Mutations in a designed minibinder against phosphohistidine phosphatase SixA

The target was phosphohistidine phosphatase SixA from an unclassified Colwellia.

Target sequence: MRIFVMRHGQAQAMAPSDKGRELTAVGQGEAEIMAKKLVHQKEHFDAIFVSPYVRAQQTAKIVKNILATTTTLTTLEFITPEDSAQQMHNYIDVTFIDNAQANVLIVSHMPLVCYLVEEFTCGQHAPLFETASIAVIDYDISTAKGRLVSHTTPNSL

Starting binder sequence: MTEEEWKELFAPVMTSNDDEIREMLKNMGFPPEYAEQIITIKKRAIKLYDRLMKRLGLEGKLTEEERIEMLAELAVLILQ

Co-folded model of the target and the binder:
């Protein structure tokens, strides 16, 4: 299966709450750039998982709309900045045990996205993420082992 | 605020306790909830820093000044 780990776009630095911080105009543009790259690559997702935080929800909605997909956004309460990468790894293994060829998008936050790549690559990689960056992992659910295929930013080709 | 101005804010934050951070941001005219957000981002940055240093085999190999600068950079990255 392929796992796409995406950090939300740039968000406002100051808001009444962290959970409620919204994307900036720059962050919206970043999400659009990355979604257009996914369209050019002809990517399709069988599932899209997203943090309940406003900036992640807004990012995932932009991606879904540009992909023009009917795939629903599934909010997971355990992919917030403080949550465990191991919990998400366990969730993926259980949920896709019978669909080992699925493509999945996970929209989450730093530092968790760094830890997710580390978790899915058996500790081989722990890249820092710029806003809206996407890491792609070729993950073998039968061995619980993955390989980092790419890590792209809005400013990269 | 610019990325550099945020780094300048986060540098003294990294050497302050939670009450000192609250007083600092209050004196700058920020609402109390912003101090709690800054404290949260500091904790995320420290946890990430410690994990990265362990992973790279660099634990205890940076100067305090280098450590504070990296923590401030990680905090700015996380803030975005």
């Amino acid at each position: 299966m392929r796992i796409f780990v995406m950090r939300h776009g740039q968000a406002q630095a100051m808001a009444p709450s962290d959970k409620g911080r919204e994307l900036t105009a720059v962050g919206q543009g970043e999400a659009e750039i990355m979604a257009k790259k996914l369209v050019h690559q002809k990517e399709h997702f069988d599932a899209i998982f997203v943090s309940p935080y406003v900036r992640a929800q807004q990012t995932a909605k932009i991606v879904k709309n540009i992909l023009a997909t009917t795939t629903t956004l599934t909010t997971l309460e355990f992919i917030t900045p403080e949550d465990s990468a191991q919990q998400m790894h366990n969730y993926i293994d259980v949920t896709f045990i019978d669909n080992a060829q699925a493509n999945v998008l996970i929209v989450s936050h730093m530092p968790l996205v760094c830890y997710l790549v580390e978790e899915f690559t058996c500790g081989q990689h722990a890249p820092l993420f710029e806003t809206a960056s996407i890491a792609v992992i070729d993950y073998d659910i039968s061995t619980a082992k993955g390989r980092l295929v790419s890590h792209t930013t809005p400013n990269s080709l | 605020m610019t990325e550099e101005e945020w780094k300048e804010l986060f540098a003294p934050v990294m050497t302050s306790n939670d009450d000192e951070i609250r007083e600092m941001l209050k004196n700058m005219g920020f609402p109390p909830e912003y101090a709690e957000q800054i404290i949260t981002i500091k904790k995320r940055a420290i946890k990430l820093y410690d994990r990265l240093m362990k992973r790279l085999g660099l634990e205890g190999k940076l100067t305090e000044e280098e450590r504070i600068e990296m923590l401030a950079e990680l905090a700015v990255l996380i803030l975005q």

All structures and effects described here came from computational prediction, and none was confirmed by experiment.

The first mutant changed L to W at positions 74 and 77, in the binder's fourth helix. Both leucines had rested against target L128, and L77 also made a backbone hydrogen bond to target R7. The pair was predicted to be very harmful, and the starting design was kept. The binder could no longer be placed reliably on the target. Two large indole rings may have been too much for this patch, although neither could be blamed individually.

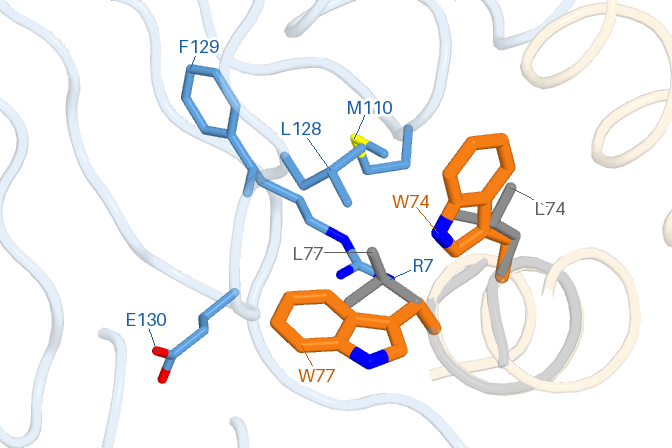
L to W at binder positions 74 and 77 near target R7, M110, L128, F129 and E130, with old side chains in gray, new ones in orange and target residues in blue. These views use one predicted model apiece and draw its polar contacts as dashes; some don't hold up in repeat predictions, and the text doesn't count them.

The next mutant altered the third helix, with L to A at position 48 and R to N at position 55. L48 had lain against target P111 and Y115, while R55 formed a salt bridge with target E118, hydrogen-bonded to the backbone of G123 and Q124, and touched H125 and A126. Predicted affinity fell, so neither mutation was retained. Both shorter side chains only grazed the target. New contacts from binder K47, R51 and I78 apparently could not replace the lost nonpolar packing and polar bonds.

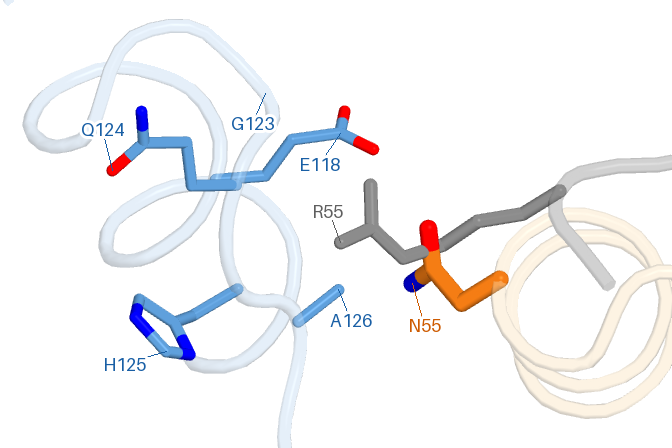
R to N at binder position 55, with target E118, G123, Q124, H125 and A126.

In the same helix, R to Q at position 44 replaced a residue that formed salt bridges with target D18 and E82 and packed against P81 and E82, but also lay near the target's positively charged R55. This mutant came out ahead in the prediction and became the best design so far. Q44 lay against target E82 and P111, and binder L48 gained a backbone hydrogen bond to target Y115, although contacts with target A15 and P16 were lost. Relief from charge repulsion, or a better fit of the smaller side chain, may have outweighed the salt bridges.

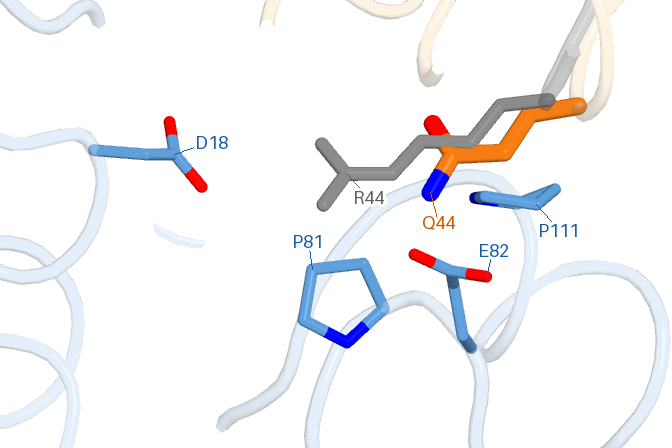
R to Q at binder position 44, with target D18, P81, E82 and P111.

Q to E at position 44 then put a negative charge on the side chain touching target E82 and P111. Computed binding was about the same, and Q44 stayed. E44 kept both contacts despite sharing the charge of nearby E82. The earlier gain therefore seemed to owe more to removing arginine than to anything specific to an amide.

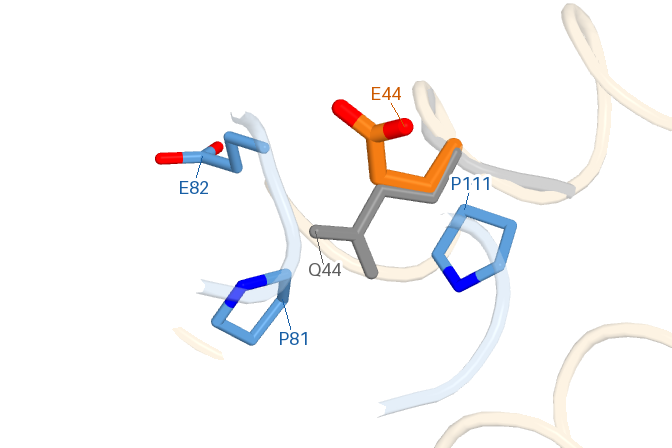
Q to E at binder position 44, with target P81, E82 and P111.

Further along the third helix, R to H at position 51 changed a residue that rested on target Y115 and formed a salt bridge with E118. Predicted affinity rose, making this the best design so far. H51 packed against both residues and hydrogen-bonded to E118, and binder R55 also settled against E118, while binder L48 lost some contacts. A compact ring probably suited the surface beside the tyrosine better than a long, flexible cation.

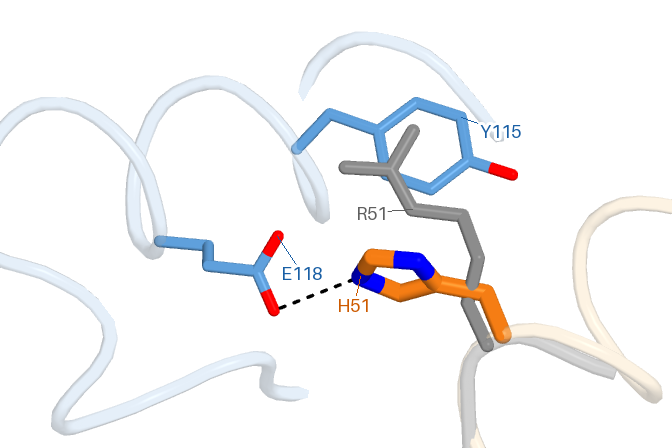
R to H at binder position 51, with target Y115 and E118.

Another mutant in that helix combined E to K at position 33 with L to D at position 48. E33 had only brushed target P16, whereas L48 sat against target Y115. Computed binding went down sharply, and the mutant was discarded. No dependable bound arrangement emerged. The likelier cause was the cost of burying a carboxylate in a largely nonpolar patch, but the charge reversal at position 33 was not tested alone.

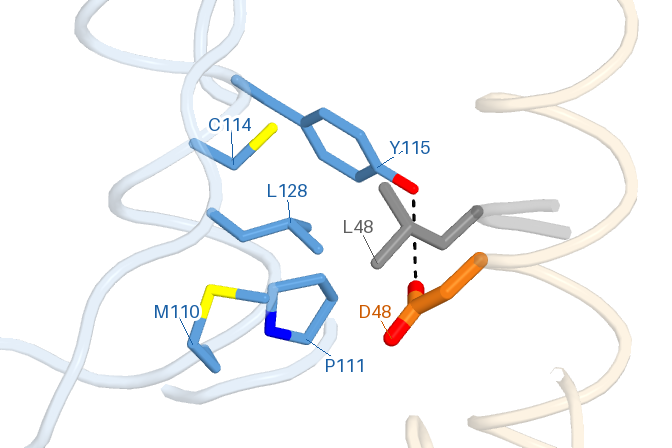
L to D at binder position 48, with target M110, P111, C114, Y115 and L128.

F to K at position 30, in a binder loop, was paired with E to A at position 33. F30 had packed against target M14, and E33 lay just within reach of target P16. The pair was predicted to be harmless but offered no gain and was not adopted. K30 and A33 made only glancing contact with those same residues, suggesting that this edge of the interface contributed little.

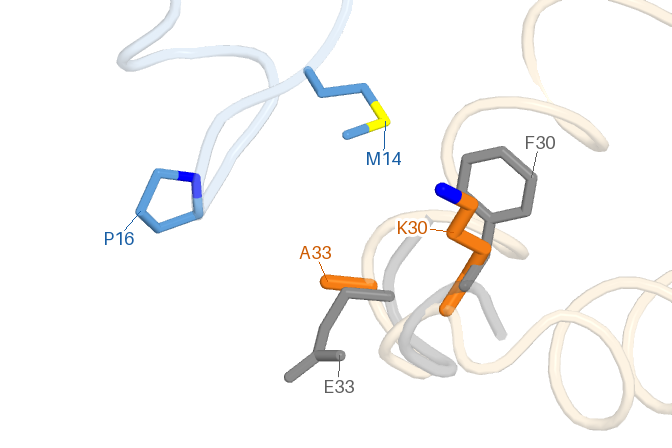
F to K at binder position 30 and E to A at position 33, with target M14 and P16.

W to R at position 6, in the first helix, was tried with L to W at position 74. The original residues had touched target A13 and L128, respectively. This mutant came out behind in the prediction and was dropped. R6 scarcely reached A13, W74 still lay against L128, and binder R55 lost its packing on target E118. Losing the aromatic cover over A13 was a plausible cause, though the added bulk at position 74 could also have contributed.

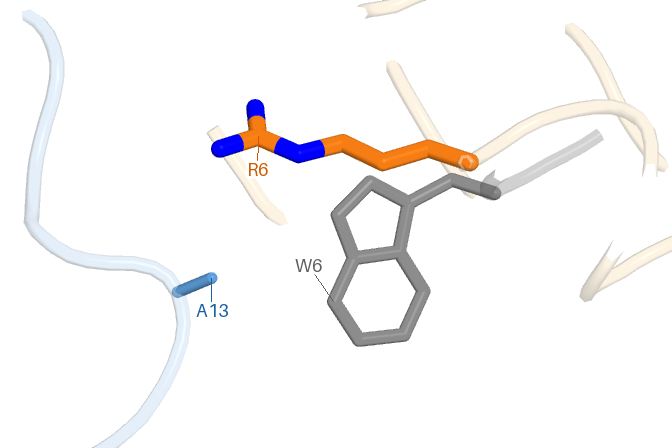
W to R at binder position 6, with target A13.

The following mutant carried M to F at position 14, in the first helix, and H to R at position 51. Binder M14 had no consistent contact with the target, while H51 touched target Y115 and hydrogen-bonded to E118. Predicted affinity fell, and H51 was kept. F14 stayed off the interface, and R51 regained its salt bridge, but neither it nor binder R55 packed against E118 any longer. Given the earlier single mutation at position 51, the return to arginine probably explained the loss.

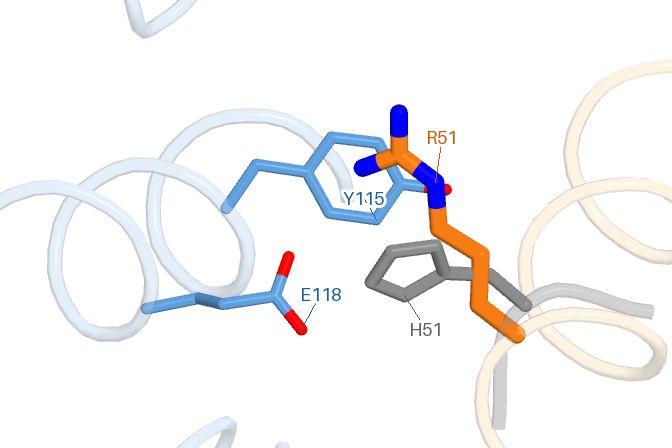
H to R at binder position 51, with target Y115 and E118.

D to E at position 50 lengthened an acidic side chain in the third helix that had no lasting contact with the target. Computed binding was essentially unchanged, and D50 remained. E50 did not engage the target either, as might be expected of a conservative mutation outside the contact surface.

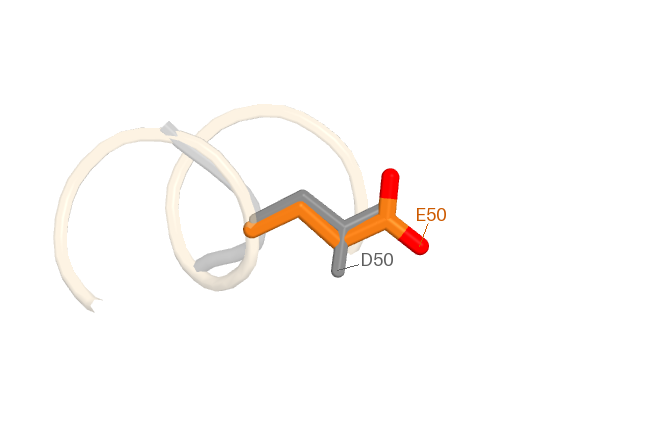
D to E at binder position 50, with no target residue near enough to be drawn.

N to S at position 17 altered a binder loop residue that likewise made no regular contact with the target. The mutant came out level in the prediction and was not carried forward. S17 also stayed clear of the target, so exchanging one small polar group for another probably left the interface undisturbed.

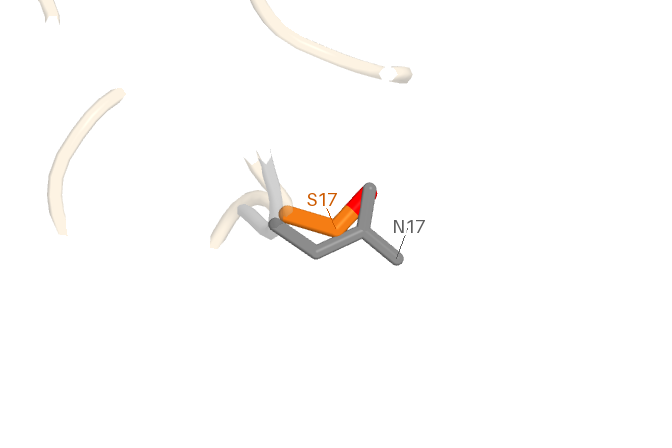
N to S at binder position 17, with no target residue near enough to be drawn.

F to Y at position 30 was next combined with H to R at position 51. F30 had rested on target M14, and H51 on target Y115 and E118. The combination was predicted to be harmful and was set aside. Y30 preserved the contact with M14, whereas R51 again traded packing and a hydrogen bond at E118 for a salt bridge. Although binder L48 and R55 picked up other contacts, the result again pointed to arginine as the poorer fit at position 51.

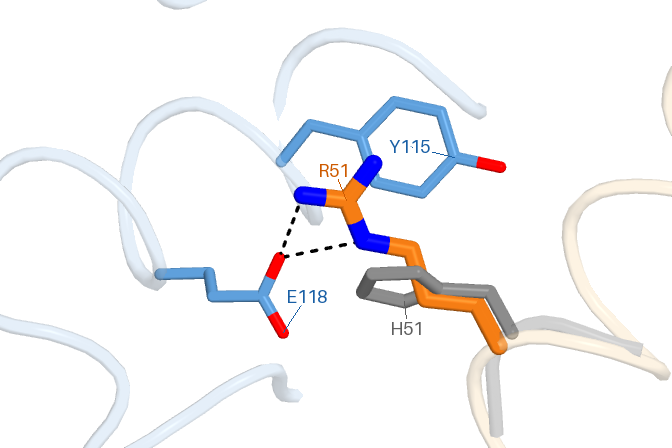
H to R at binder position 51, with target Y115 and E118.

In the fourth helix, L to F at position 77 enlarged a residue that touched target L128 and bonded through the backbone to target R7. Predicted affinity held steady, and the leucine was retained. F77 kept both interactions and also reached target M110, F129 and E130. The site evidently had room for a phenyl ring, but the contacts did not explain why the wider packing brought no benefit.

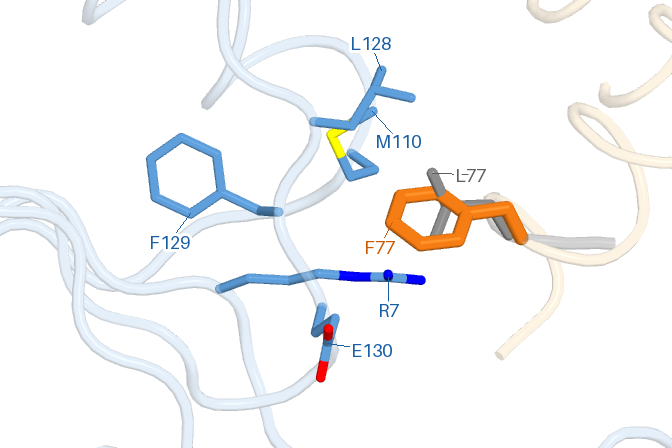
L to F at binder position 77, with target R7, M110, L128, F129 and E130.

K to I at position 47, in the third helix, replaced a lysine at the fringe of target Y115. This was predicted to be harmless, without improving on the best design so far, and was not kept. I47 came no closer to real packing on Y115, and binder Q44 lost contact with target E82. The added hydrophobicity probably lay too far from the target to be useful.

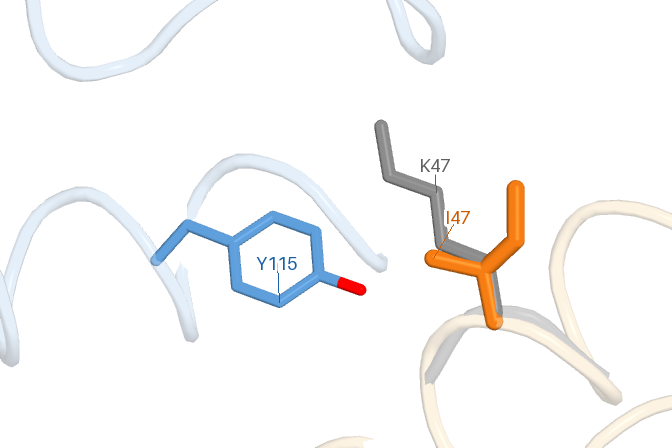
K to I at binder position 47, with target Y115.

Next door, L to I at position 48 changed the shape, but not the size, of a side chain lying against target Y115. Computed binding went down steeply, so L48 stayed. I48 packed against target C114 instead, and binder L52 met target L128 while Q44 parted from target E82. Branching nearer the backbone may have spoiled a close fit to the tyrosine, although these modest shifts did not fully account for so large an effect.

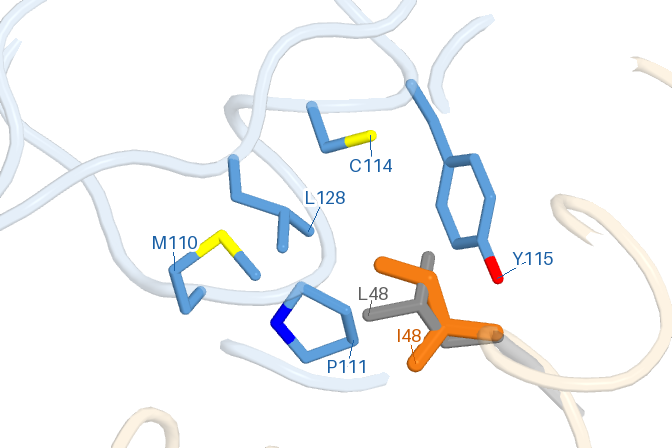
L to I at binder position 48, with target M110, P111, C114, Y115 and L128.

H to F at position 51 was paired with L to Q at position 79, in the fourth helix. H51 had packed against target Y115 and E118 and hydrogen-bonded to the latter, while L79 touched target A13 and made a backbone hydrogen bond to R21. The pair was predicted to be helpful, and both mutations were kept. F51 gave up the hydrogen bond but extended its packing to target A126. Q79 preserved the leucine's contacts and added a hydrogen bond to the backbone of A13, and binder E33 and Q37 recovered their contacts with target P16 and A15. Broader ring packing, the new polar bond or both could have produced the gain.

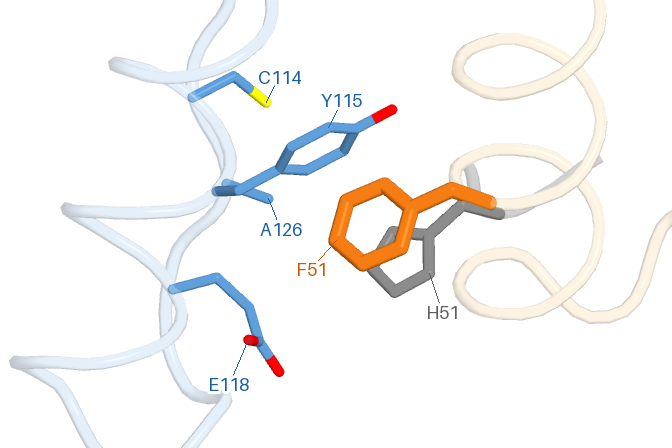
H to F at binder position 51, with target C114, Y115, E118 and A126.

This mutant was the best design overall, with a confidently modelled interface and predicted binding far above that of the starting design. Its net mutations were R to Q at position 44, R to F at position 51 and L to Q at position 79.

Final binder sequence: MTEEEWKELFAPVMTSNDDEIREMLKNMGFPPEYAEQIITIKKQAIKLYDFLMKRLGLEGKLTEEERIEMLAELAVLIQQ

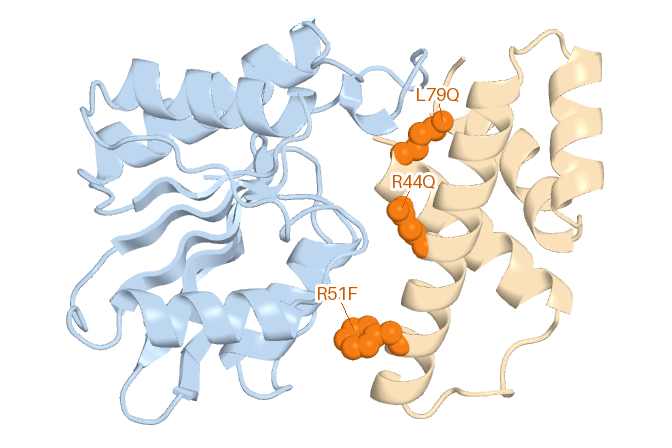
The final complex, with the target in pale blue, the binder in pale orange and the side chains that differ from the start as orange spheres.

Overall, the predictions favored a binder whose third helix fitted closely over target P111, Y115 and E118. They favored leucine at position 48, where even isoleucine was costly, a ring at position 51, and glutamine or glutamate at position 44. Arginine was disfavored at both 44 and 51 despite its salt bridges. Binder R55, bonded to target E118 and the backbone of G123, and binder W6, over target A13 and M14, appeared worth keeping, although each was replaced only alongside another mutation.

In the fourth helix, the predictions supported leucine at position 74 and leucine or phenylalanine at 77 against target L128, but not tryptophan at both. Binder residues 77 to 80 supplied backbone hydrogen bonds to target R7, R21 and A11, and glutamine at 79 offered another to A13. The mutations tried at binder positions 17, 30, 33, 47 and 50 brought no predicted gain, which suggested that side-chain shape at the center of the interface mattered more than changes around its edge.